Editing a nanobody against a T9SS type A sorting domain

The target was a bacterial T9SS type A sorting domain-containing protein.

Target sequence: MVWKRALSDFGITSVNQINDEIPSGFELKQNYPNPFNPSTSIQFSVQSSRYVSLKVYDVVGREIATLVNNELPAGSYKYDFDGSKLSSGIYFYRLISGSFSEIKKMALIK

Starting nanobody, numbered sequentially along the chain: QVQLQESGGGLVQAGGSLRLSCAASGSIDSDDYVGWYRQAPGKQREFVAISVDGLTGYAGSVKGRFTISRDNAKNTVYLQMNSLEPEDTAVYYCNVYMDSPLYWGQGTQVTVSA

All structures and outcomes here were computed, so gains and losses describe predicted interface quality, untested by experiment.

The first design made T56W+L102Y in the starting binder, where T56 grazed target I109 and L102 grazed target V59. The result was a predicted loss, leaving the start as the baseline. W56 gained no contact, and although Y102 packed against target F92, binder I50 came away from target G89. The extra bulk may have shifted the fit.

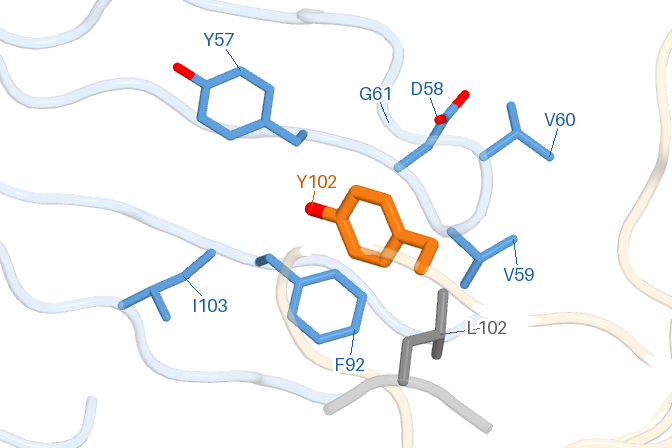
L102Y near target V59 and F92, with the old binder laid onto the new pose, the old side chain gray, the new one orange and target residues blue. The close-ups each come from a single predicted structure, whose polar contacts are dashed; the discussion ignores those that don't recur across predictions.

S100E+P101R changed two CDR3 residues that had no lasting contact with the target. This brought a predicted gain and became the baseline. Neither new residue engaged the target either, while binder Q44 added packing against target R62 and binder I50 left target I90. The contacts do not explain the gain.

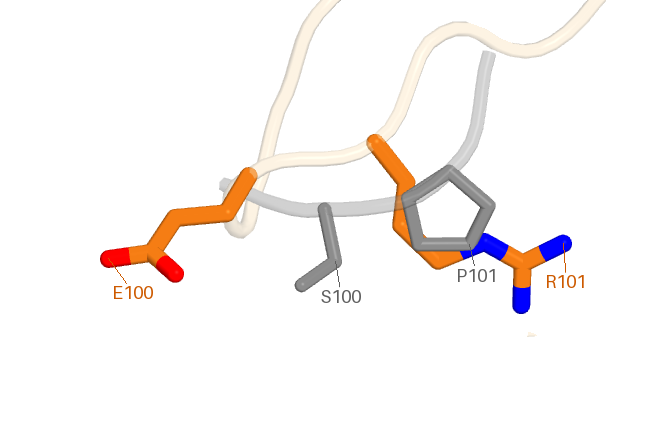
S100E+P101R, with no target residue close enough to be drawn.

Next came Y33E+V52Y+Y97D. Binder Y33 hydrogen-bonded to target N34 and lay against I90, K105, M106 and A107. Binder V52 brushed target P35, A107 and I109, and binder Y97 rested on target F92 and K105. The predicted loss was large, and the baseline stood. No reliable pose emerged, possibly because two packing rings gave way to acids while position 52 grew much bulkier.

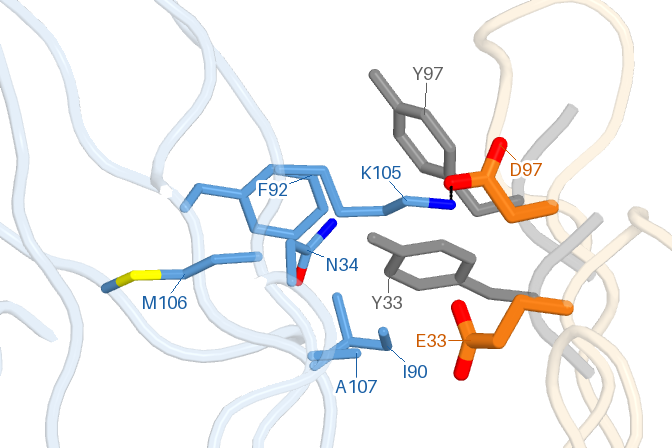
Y33E and Y97D by target N34, I90, F92 and K105.

D29Y+Y33W+V52A altered the same Y33 and V52, along with binder D29, which made no stable contact. The prediction was essentially unchanged, so the edits were dropped. W33 lost the hydrogen bond but packed on all five target residues, suggesting that a broad ring could do without it. A52 still made only light contact, Y29 stayed clear, and binder D53 settled against target P35.

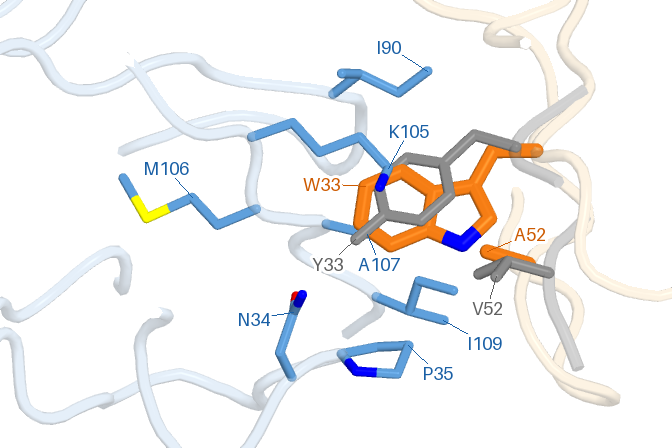
Y33W and V52A among target N34, P35, K105 and A107.

Y33W+L55R paired the tryptophan with an edit at binder L55, which sat on target P35. Again there was no real predicted change, and the baseline stayed. R55 only skimmed target P35 and I109, but binder V52 now packed on P35 and A107, and binder I50 on I90. Those contacts may have offset the missing leucine.

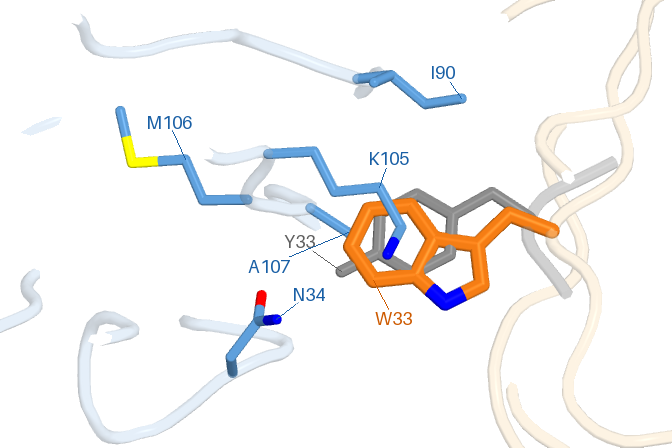
Y33W against target N34, I90, K105, M106 and A107.

Y33L+I50W replaced the ring spanning target N34 through A107's patch and the isoleucine lying on target G89 and I109. A large predicted loss ruled it out. The model found no convincing pose. Tryptophan may have been too big for a spot so close to the target backbone, though the smaller residue at 33 could have contributed.

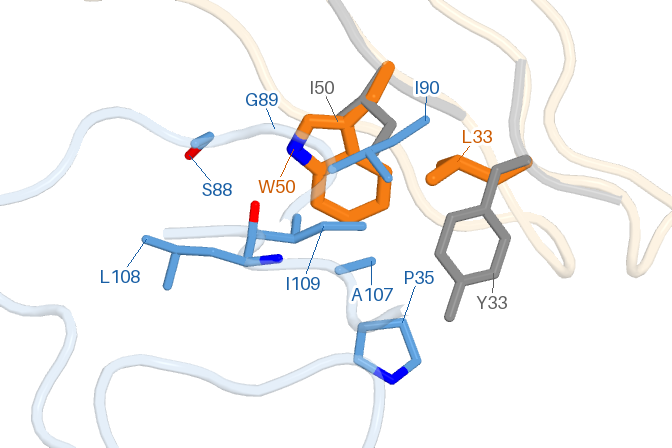
Y33L+I50W laid onto the earlier pose, near target G89, I90 and I109.

In G57S+N95I+Y97G, binder G57 had been just touching target I109, binder N95 had grazed target V59 and I90, and binder Y97 had packed on target F92 and K105. The trio gave a predicted gain and was carried forward. S57 hydrogen-bonded to target S88 and the K110 backbone and packed on I109, while I95 met target V59 and I90. G97 hardly reached the target, but binder E100 now packed on target K104 and hydrogen-bonded to the K105 backbone. Removing the ring perhaps let CDR3 settle closer, although no single edit could be credited.

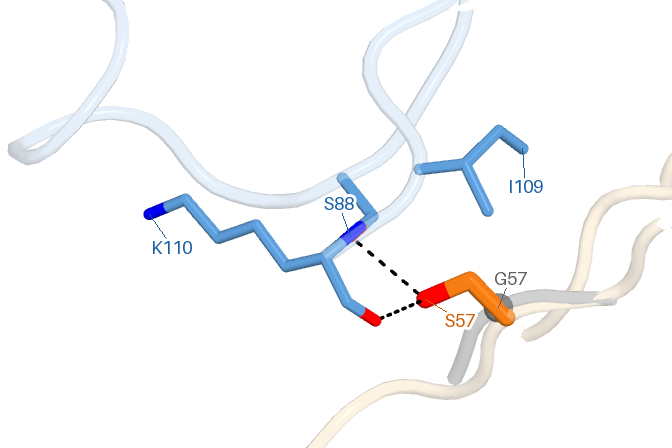
G57S beside target S88, I109 and K110.

V52T+S57G changed binder V52, now on target P35, and removed the serine bonded to target S88 and K110. It produced a predicted loss and was set aside. T52 kept the P35 contact, whereas G57 made neither hydrogen bond. The missing bonds may have mattered, as may a hydroxyl at 52 in nonpolar surroundings.

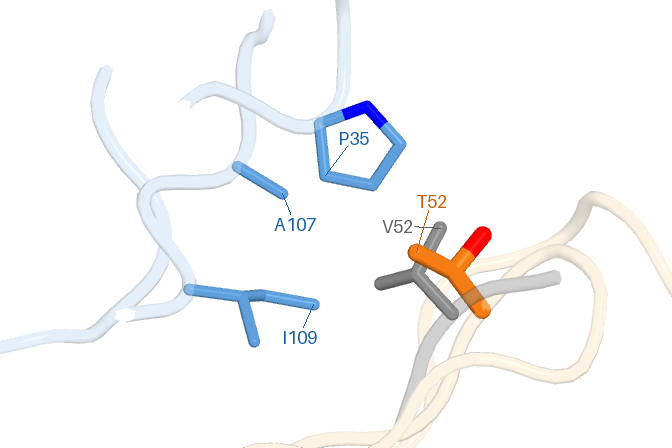
V52T near target P35, A107 and I109.

Y33W+D53Y+M98R followed. Binder Y33 had its earlier contacts plus a hydrogen bond to the target K105 backbone, while binder D53 and M98 only brushed target P35 and K105, respectively. A predicted gain made this the new baseline. W33 covered the same patch without hydrogen bonds, Y53 packed on target P35, and R98 remained marginal. Binder V52 added target A107 and I109, though binder I95 left V59. Aromatic rings pack well against proline, so Y53 plausibly helped, but the gain belonged to the combination.

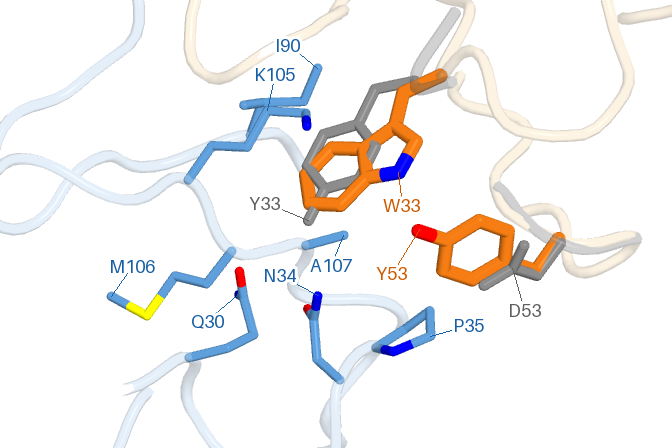
Y33W and D53Y around target N34, P35, I90 and K105.

I28L+I95N+R98M involved binder I28, away from the interface, I95, on target I90, and R98, at the fringe of target K105. The outcome was a large predicted loss, and the baseline held. N95 scarcely touched I90, while the other two positions changed no contacts. A polar amide probably suited that hydrophobic spot poorly, but one weakened contact hardly explains so large a drop.

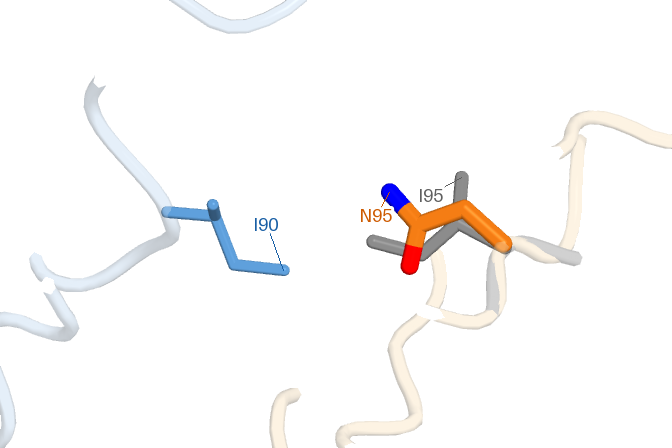
I95N next to target I90.

V52S+G97Y+L102I edited binder V52, on target P35, A107 and I109, binder G97, just reaching target K105, and binder L102, by now on target V59, I90 and F92. This too was a large predicted loss and was discarded. No dependable pose remained. Two hydrophobic contacts were disturbed at once, and the tyrosine accepted earlier at 97 may no longer have fitted the altered CDR3.

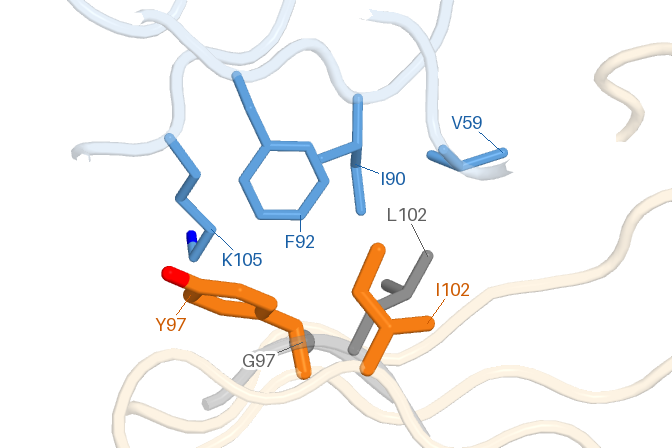
L102I and G97Y near target V59, I90, F92 and K105.

W33D+I50T+R98S took the ring off its five target residues, shortened binder I50 on target G89, I90 and I109, and replaced R98 near target K105. The baseline survived, as the predicted loss was large. D33 retained target I90 and formed a salt bridge with K105, but T50 only grazed G89 and I109, and binder L55 left target P35. S98 stayed peripheral. Thinning two packing residues together probably removed too much nonpolar surface.

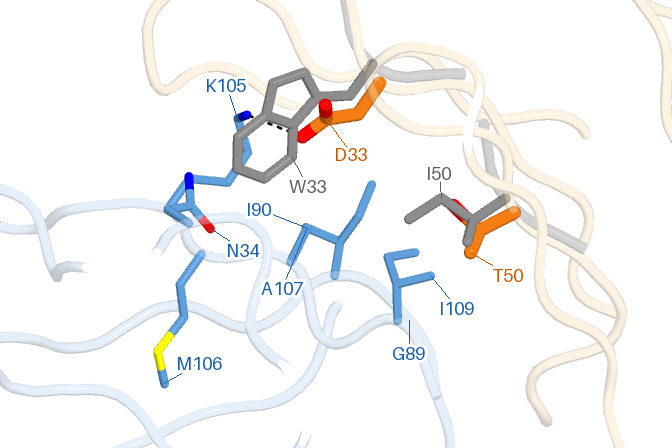
W33D and I50T facing target G89, I90, K105 and I109.

I50R+S57G changed that same isoleucine and the serine bonded to target S88 and K110. It came out as a large predicted loss and was not kept. The complex could not be placed with confidence. Arginine likely struggled to bury its long, charged side chain between target I90 and I109, with the serine's bonds also gone.

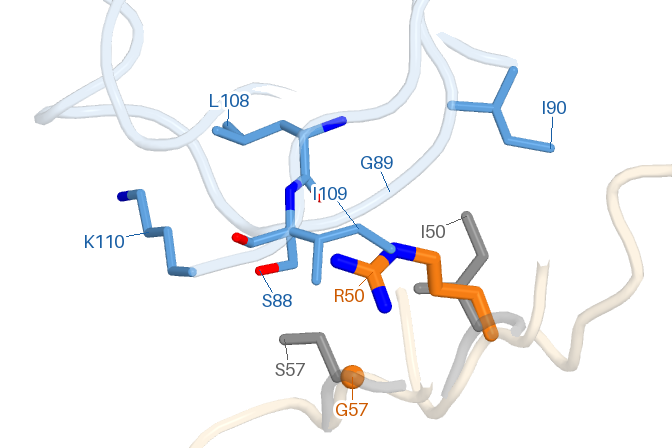
I50R+S57G laid onto the earlier pose, by target S88, I90, I109 and K110.

S57V+L102P again replaced the hydrogen-bonding serine, along with the leucine on target V59, I90 and F92. Another large predicted loss left the baseline in place. V57 packed on target I109 without hydrogen bonds, and P102 kept V59 and F92 but lost I90. Binder I50 and V52 both left target I109, and binder I95 traded I90 for V59, suggesting that the whole interface had shifted.

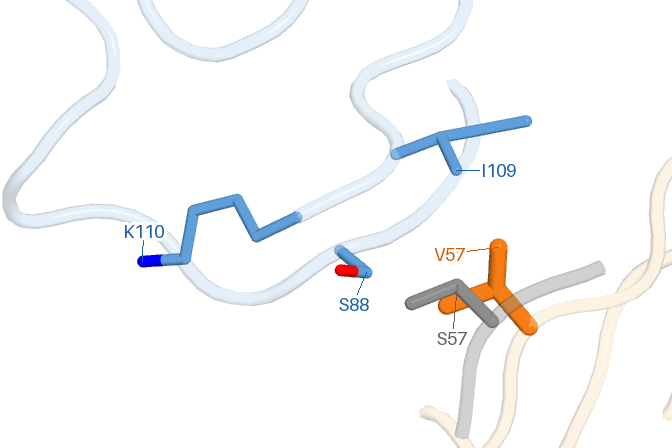
S57V beside target S88, I109 and K110.

Y53N+L55R+S57G edited CDR2, where Y53 lay on target P35, L55 on P35 and I109, and S57 bonded to target S88 and K110. The prediction barely moved, and the baseline was retained. R55 still packed on P35, but N53 and G57 made only glancing contacts, and binder V52 and I95 lost target I109 and I90, respectively. The contacts do not explain this tolerance, which suggested that neither Y53 nor S57 was indispensable.

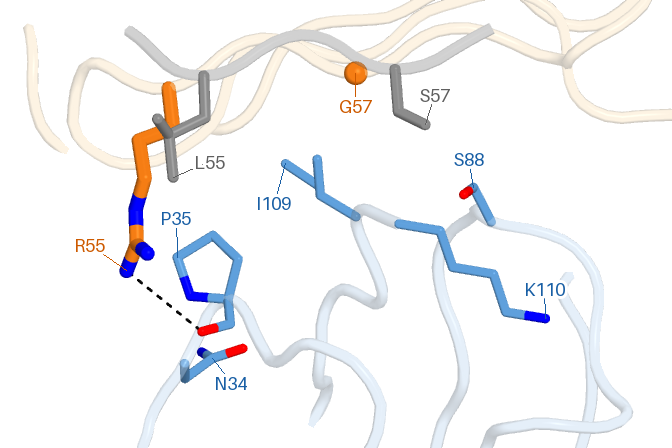
L55R and S57G near target P35, S88, I109 and K110.

I50L+V52I+E100V changed binder I50, on target G89, I90 and I109, binder V52, on target P35, A107 and I109, and binder E100, which met target K104 and the K105 backbone. The design showed a predicted loss and went no further. L50 preserved its contacts, but I52 kept only P35, and V100 moved to target I103 without a hydrogen bond. Binder S57 also lost its bond to target K110. Either a poorer fit at 52 or the missing glutamate could have been responsible.

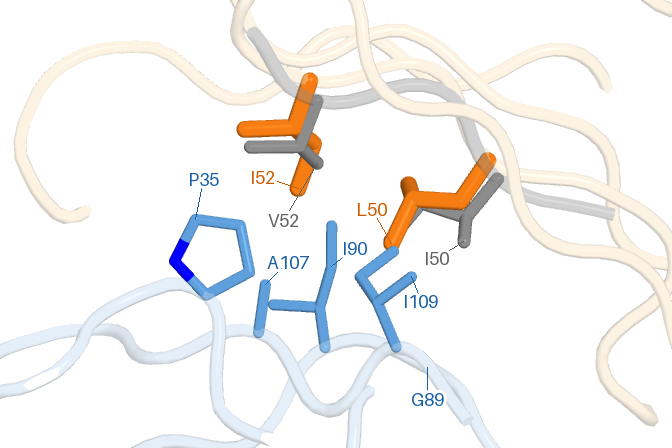
I50L and V52I against target P35, G89, I90, A107 and I109.

W33D+Y53D replaced the rings lying on the target N34, I90 and K105 to A107 patch and on target P35. No appreciable change was predicted, so the baseline remained. D33 again packed on target I90 and paired with K105, and D53 kept P35, although binder L55 and I95 lost packing. The salt bridge may have compensated for the ring, which pointed to I50T or R98S, alone or with W33D, in the earlier loss.

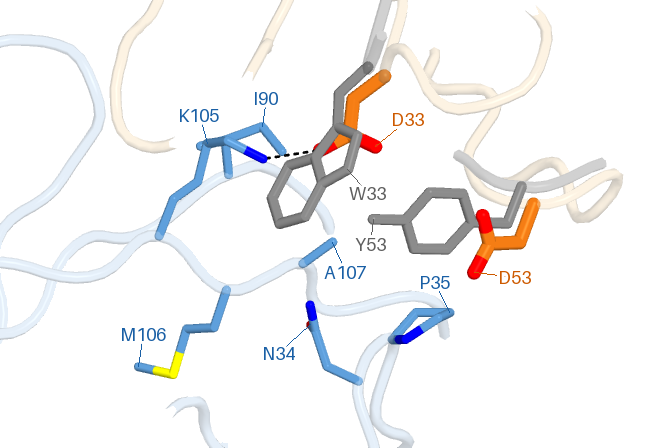
W33D and Y53D near target P35, I90 and K105.

The best design was the ninth, carrying Y33W+D53Y+G57S+N95I+Y97G+M98R+S100E+P101R. It was a large predicted gain over the start, with a confidently modelled interface.

Final sequence: QVQLQESGGGLVQAGGSLRLSCAASGSIDSDDWVGWYRQAPGKQREFVAISVYGLTSYAGSVKGRFTISRDNAKNTVYLQMNSLEPEDTAVYYCIVGRDERLYWGQGTQVTVSA

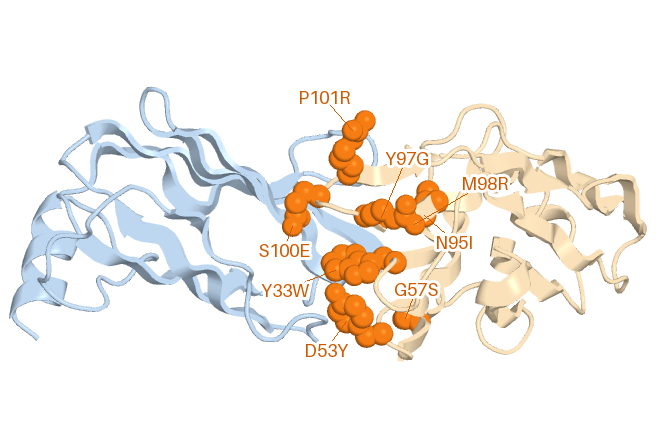
The final complex, with the target pale blue, the binder pale orange and side chains differing from the start as orange spheres.

The predictions favored a binder that covered the target's hydrophobic surface at V59, G89, I90, F92, A107 and I109 with medium-sized aliphatic side chains: I50, V52, I95 and L102. Binder framework residues Y37, R45, F47 and W104 extended that cover around target V59, V60 and S88. Binder position 33 took a broad aromatic ring or, with I50 intact, an aspartate paired with target K105. At the edges, the favored design had binder E100 bonded to the target K105 backbone, a small G97, and S57 bonded to target S88 and K110. Positions 53, 55 and 57 allowed some latitude.

The predictions argued against bulky, charged or polar replacements at binder position 50, asparagine at 95, and swapping out L102. Since every design combined edits, these preferences remain inferences about individual positions.